A phenylalanine at the end of a strand, followed closely by an alanine and a short helix, gives this site its character: an aromatic ring and small side chains lie beside a charged arginine and glutamate. The target is the molybdopterin synthase sulfur carrier subunit from Gammaproteobacteria, and the binder is a nanobody. Every complex described here is a model, and every binding outcome is a prediction drawn from it, not a measurement.

Target: MKANQIHIRFFASLREAVGCAELVQPLSEACQAADLLTMLANRKELAAVDFAERNLLVAINQQLAGWQDWVTPGDEVAFFPPVTGG

Starting nanobody: QVQLQESGGGLVQAGGSLRLSCAASRSSISNYVVNWYRQPPGMQRELVATIILGDRTDYADSVKGRFTISRDRARNTVYLQMNSLKPEDTGVYYCNAEDIRGPVEDAYDYWGQGTQVTVSS

Numbering runs sequentially along each chain and follows no antibody scheme. That phenylalanine is the target's Phe11, met by the nanobody's Val33, Glu98 and Ile100. CDR2 covers the target's Phe80 and Val83, while CDR3 reaches its Arg9, Arg15 and Gln62. The starting design is the current lead until a variant surpasses it.

We begin in CDR3 with Arg101→Asn and Tyr108→Pro. Arg101 rests on the target's Gln62, while Tyr108 lies against Ala21 and hydrogen-bonds to Glu22. Computed binding goes down, and the model cannot place the nanobody reliably. Losing the tyrosine's ring and hydroxyl could matter, as could shortening residue 101.

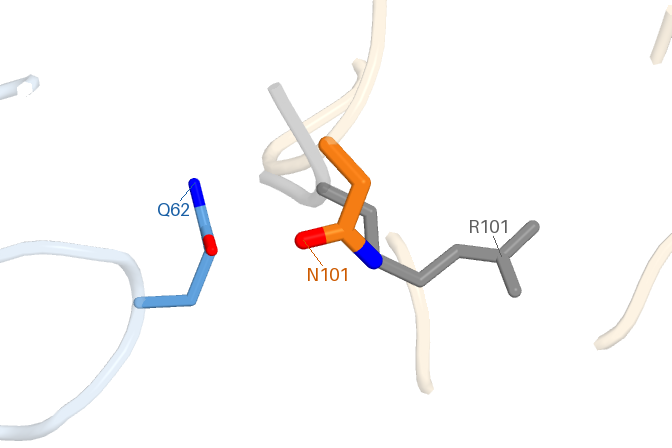
Arg101→Asn beside the target's Gln62, with the old side chain gray, the new one orange and target residues blue. Only one of the repeated predictions is pictured each time, with dashes for its possible hydrogen bonds; the discussion ignores those that don't recur across predictions.

Arg56→Trp changes a CDR2 residue that leans on the target's Leu57 and Val83. This alone sends computed binding sharply down, leaving no dependable binding geometry. A rigid indole may not fit where a slender, flexible chain does.

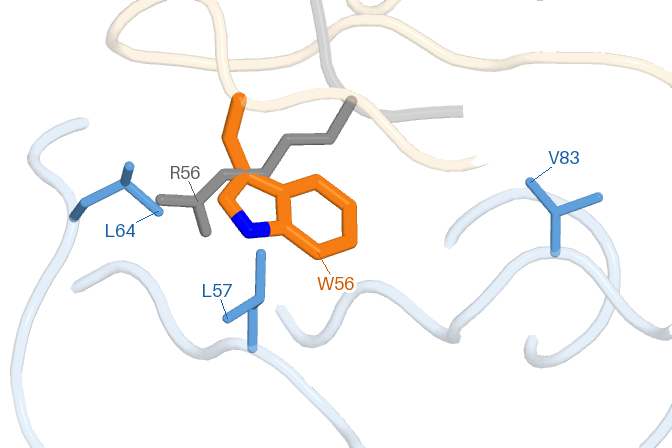
Arg56→Trp near the target's Leu57, Leu64 and Val83.

Leu53→Ala comes with Ile100→Leu. The old side chains touch the target's Leu64 and Phe80, and its Phe11, respectively. Computed binding goes far down, and the complex becomes uncertain. Alanine probably leaves a hydrophobic patch uncovered, though the altered branching at 100 may contribute.

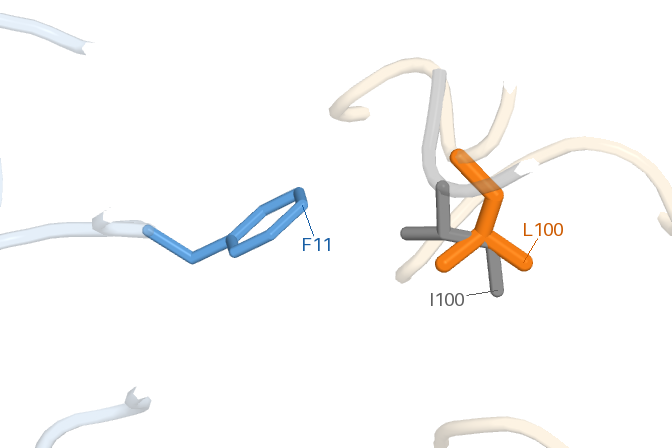
Ile100→Leu beside the target's Phe11.

Another variant combines Leu53→Phe, over the target's Leu64 and Phe80, with Arg101→Lys, against its Gln62. Computed binding goes up, making this the current lead. Phe53 covers the same two residues, and Lys101 keeps Gln62 while adding a backbone hydrogen bond to the target's Arg9. The nanobody's Arg56 loses touch with Leu57. Both changes preserve their chemical class, and either could supply the gain.

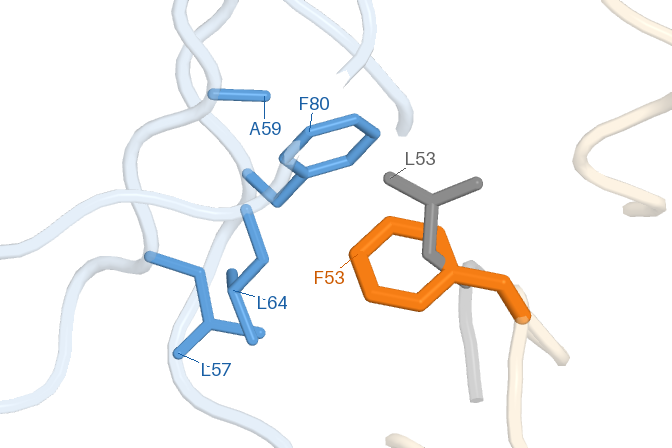
Leu53→Phe among the target's Leu57, Ala59, Leu64 and Phe80.

Arg56→Ile and Lys101→Ser replace two long, positive side chains, the first lying on the target's Val83, the second touching Gln62 and bonded through its backbone to Arg9. Down goes computed binding, by a wide margin, with no trustworthy placement. Lost reach or charge at either position could be responsible.

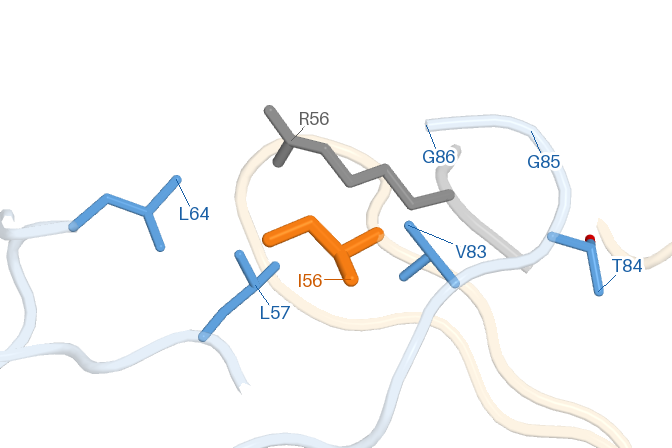
Arg56→Ile near the target's Leu57, Leu64 and Val83 through Gly86.

Ile100→Tyr is paired with Asp109→Arg. In the current lead, Ile100 only grazes the target's Arg9, Phe11, Gln62 and Glu76, while Asp109 forms a salt bridge with Arg15. Computed binding goes steeply down. Tyr100 does settle on Phe11 and Phe80, with a backbone hydrogen bond to Arg9, but Arg109 finds no lasting partner. Repulsion from the target's Arg15 is a plausible cause; added contacts evidently guarantee nothing.

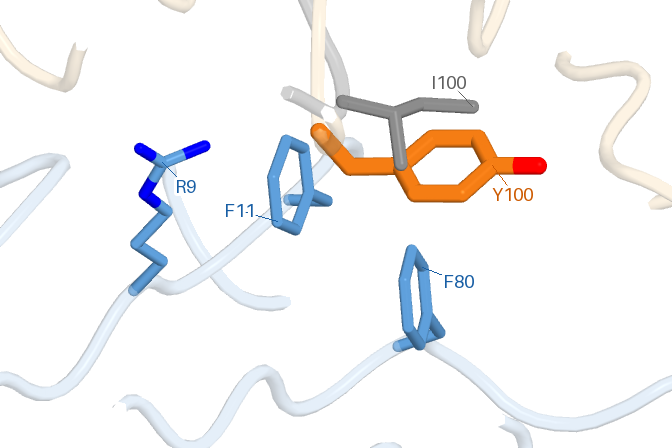
Ile100→Tyr with the target's Arg9, Phe11 and Phe80.

With Lys101→Val and Asp109→Ser, the residues replaced are those engaging the target's Gln62 and Arg9, and its Arg15. The variant takes computed binding a long way down. Val101 hardly reaches Gln62 and Ser109 holds nothing steadily, although the nanobody's Tyr37 gains a hydrogen bond to Arg15. Both replacements may simply be too short.

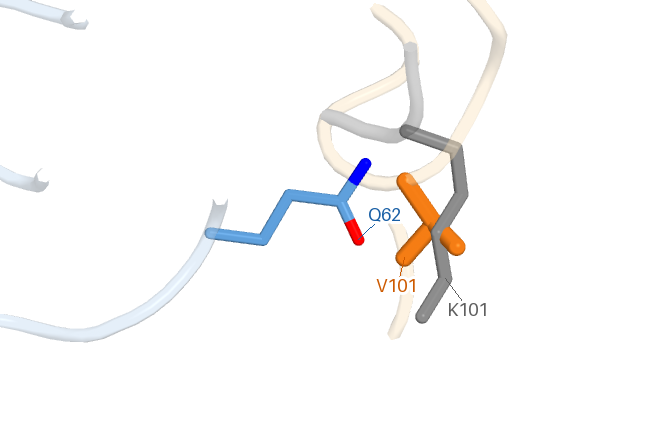
Lys101→Val beside the target's Gln62.

Val104→Arg alters a CDR3 position with no persistent target contact. Computed binding stays about level, and the current lead stands. The arginine finds no partner either, which suggests that this position faces solvent.

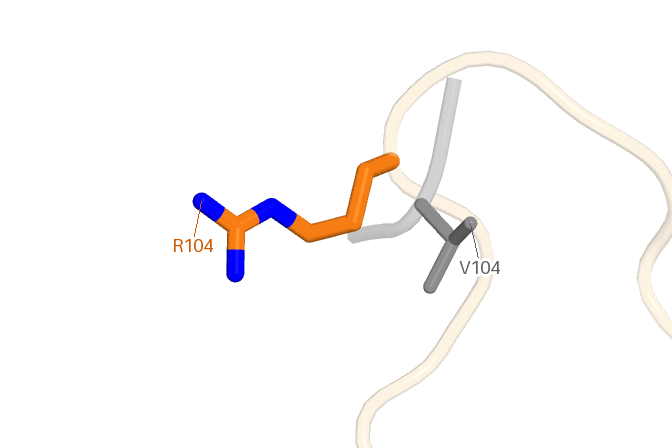
Val104→Arg, with no target residue near enough to draw.

Next come Arg56→Met and Tyr108→Asp. Arg56 touches the target's Val83; Tyr108 now lies against Arg9, Arg15 and Ala21 and hydrogen-bonds to the backbone of Phe10. Computed binding goes heavily down, and no convincing complex emerges. Aspartate cannot supply the ring's broad surface, and methionine lacks arginine's charge. All three replacements of Arg56 accompany large losses, though only tryptophan is tested alone.

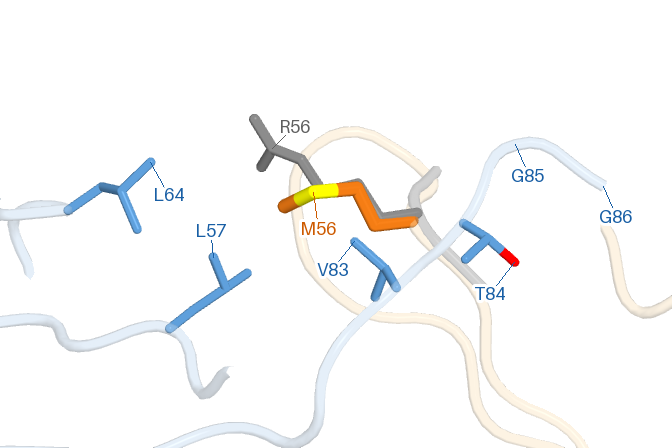
Arg56→Met near the target's Leu57, Leu64 and Val83 through Gly86.

Thr57→Ser changes a residue whose backbone pairs with that of the target's Thr84, and Gly102→Pro one that merely brushes Arg9, Gln62 and Glu76. Computed binding holds roughly steady, so neither is kept. Ser57 retains the hydrogen bond, as expected of a main-chain interaction, and Pro102 rests on Glu76 without evident benefit.

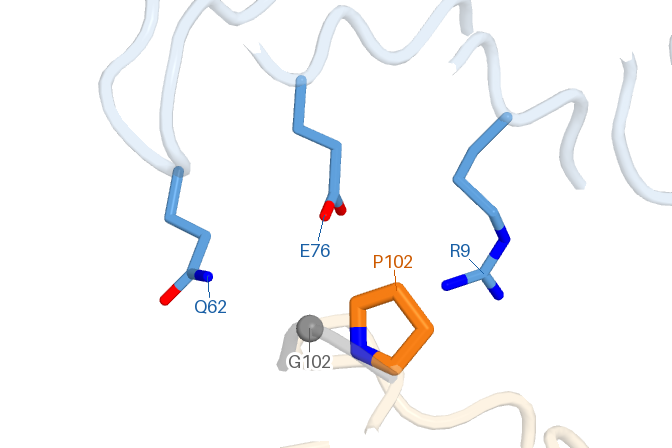
Gly102→Pro with the target's Arg9, Gln62 and Glu76.

Lys101→Arg and Asp109→His revisit the contacts with the target's Gln62 and Arg9 and the salt bridge to Arg15. Here computed binding goes down markedly. Arg101 only skims Arg9 and Gln62, and His109 lies against Arg15 without a salt bridge. The lost backbone bond at 101, the lost charge pairing, or both may account for it.

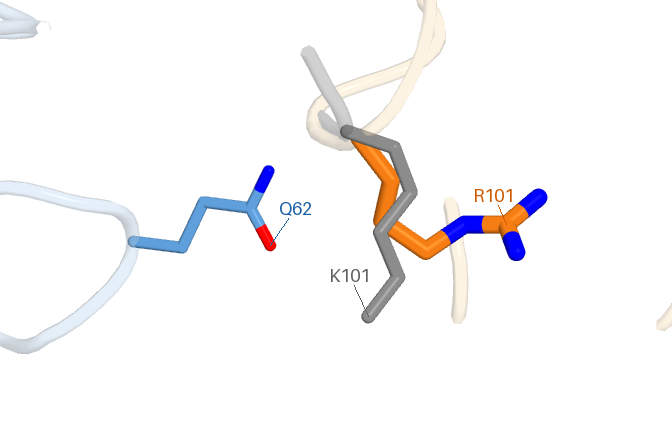
Lys101→Arg beside the target's Gln62.

Asp99→Pro arrives with Gly102→Ala. Asp99 hydrogen-bonds through its backbone to the target's Arg9, while Gly102 makes only glancing contacts. Computed binding goes up, and both changes enter the current lead. Pro99 keeps the bond, presumably through its carbonyl, since proline has no amide hydrogen. Ala102 nestles against Arg9 and gains a backbone hydrogen bond to the target's Glu76. Both changes restrict backbone motion and may hold CDR3 in a useful shape, but their shares cannot be separated.

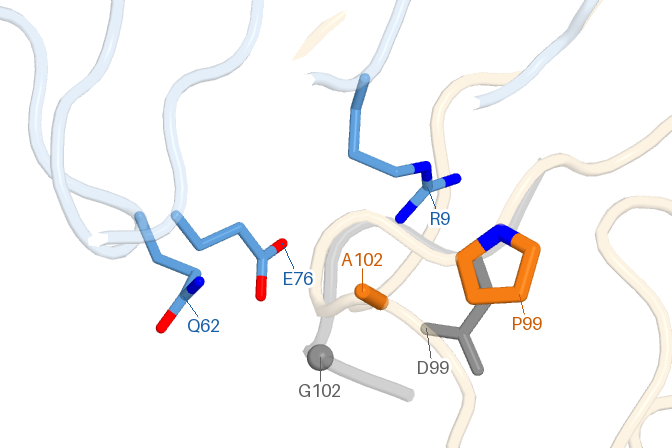
Gly102→Ala and Asp99→Pro with the target's Arg9, Gln62 and Glu76.

Asp109→Gln, on its own, replaces a residue that both touches the target's Arg15 and forms a salt bridge with it. Up goes computed binding, and this variant becomes the current lead. Gln109 still lies against Arg15, and the nanobody's Tyr108 gains a hydrogen bond to the target's His7. The bridge is therefore dispensable here, perhaps because the nanobody's Glu98 also pairs with Arg15. The earlier losses with arginine, serine and histidine each involved a second change, so they do not establish a need for negative charge.

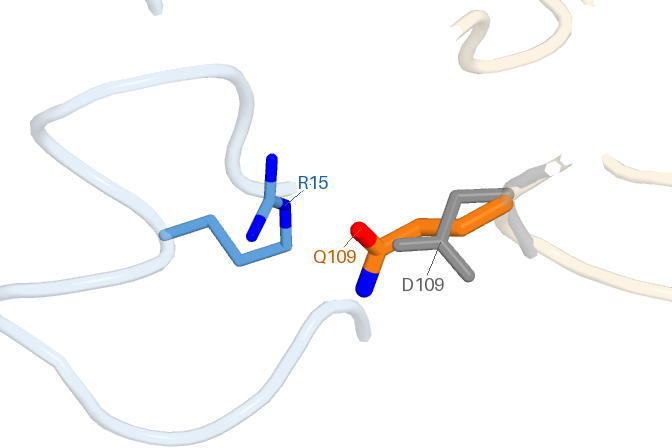
Asp109→Gln beside the target's Arg15.

Phe53→Leu restores the original side chain over the target's Leu64 and Phe80. Computed binding is essentially unchanged, and Phe53 stays. Leucine covers the same pair, and the nanobody's Arg56 now touches Leu64 too. Either hydrophobic residue seems sufficient, hinting that Lys101 drove the earlier gain, although the background has since changed.

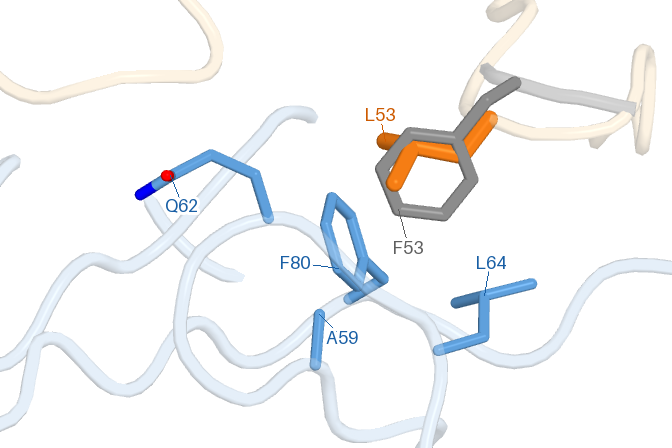
Phe53→Leu among the target's Ala59, Gln62, Leu64 and Phe80.

Thr50→Trp and Lys101→His change residues resting on the target's Ala12 and Gln62, respectively. Computed binding goes down a great deal. Trp50 spreads over Ala12, Ser13 and Pro81, and His101 hydrogen-bonds to Gln62, but the nanobody loses its Ala102 bond to Glu76, Tyr108 bond to His7 and Ile100 contact with Gln62. Either new ring may shift CDR3 out of its favorable position.

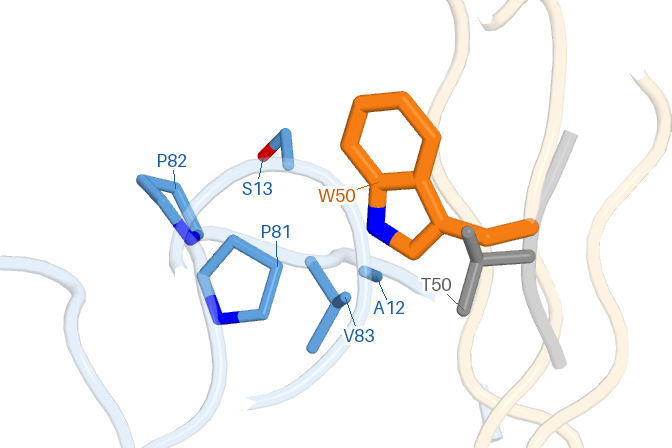
Thr50→Trp with the target's Ala12, Ser13, Pro81, Pro82 and Val83.

Ile100→Glu and Lys101→Thr replace neighbors that both lean on the target's Gln62. The pair drives computed binding far down, and the model settles on no clear arrangement. Adding an acid and removing a base near the target's Glu76 may be unfavorable, as may the lost nonpolar surface.

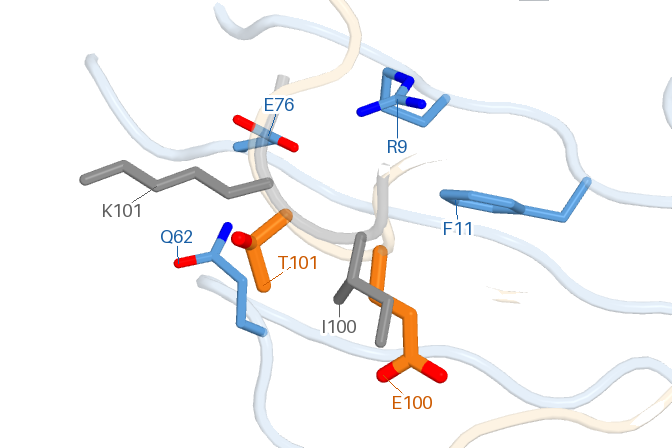
Ile100→Glu and Lys101→Thr laid onto the earlier design's pose, with the target's Arg9, Phe11, Gln62 and Glu76.

The best design overall carries Leu53→Phe, Asp99→Pro, Arg101→Lys, Gly102→Ala and Asp109→Gln. Its computed binding is far above that of the start, and its interface is modeled with confidence.

Final nanobody: QVQLQESGGGLVQAGGSLRLSCAASRSSISNYVVNWYRQPPGMQRELVATIIFGDRTDYADSVKGRFTISRDRARNTVYLQMNSLKPEDTGVYYCNAEPIKAPVEDAYQYWGQGTQVTVSS

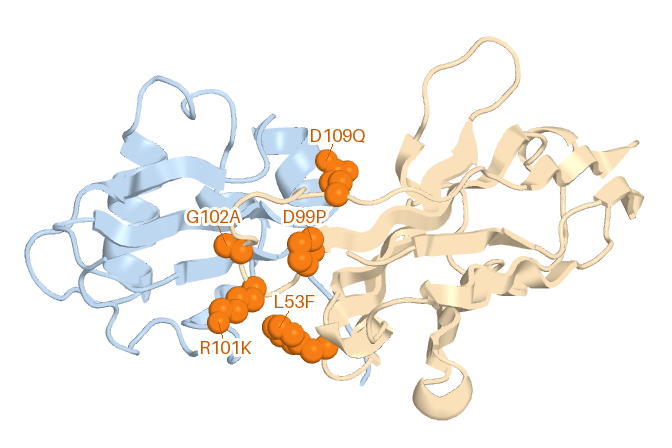
The final complex, with the target pale blue, the nanobody pale orange and side chains that differ from the start as orange spheres.

The predictions favor a binder that covers the target's Phe11, Leu64, Phe80 and Val83 with hydrophobic side chains: Val33, Ile52, and leucine or phenylalanine at 53. Arg56 is best kept beside Val83, with the backbone of threonine or serine at 57 pairing with Thr84. On the target's helix, Glu98 meets Arg15, Tyr37 bonds to Arg15 and Glu16, and neutral glutamine suits 109. Along the target's Arg9, Gln62 and Glu76, the models prefer Pro99, Ile100, Lys101 and Ala102, with Tyr108 reaching His7, Ala21 and Glu22. They disfavor tryptophan at 56 and, on the weaker evidence of paired changes, bulk at 50, alanine at 53, positive charge at 109 and replacement of Ile100, Lys101 or Tyr108.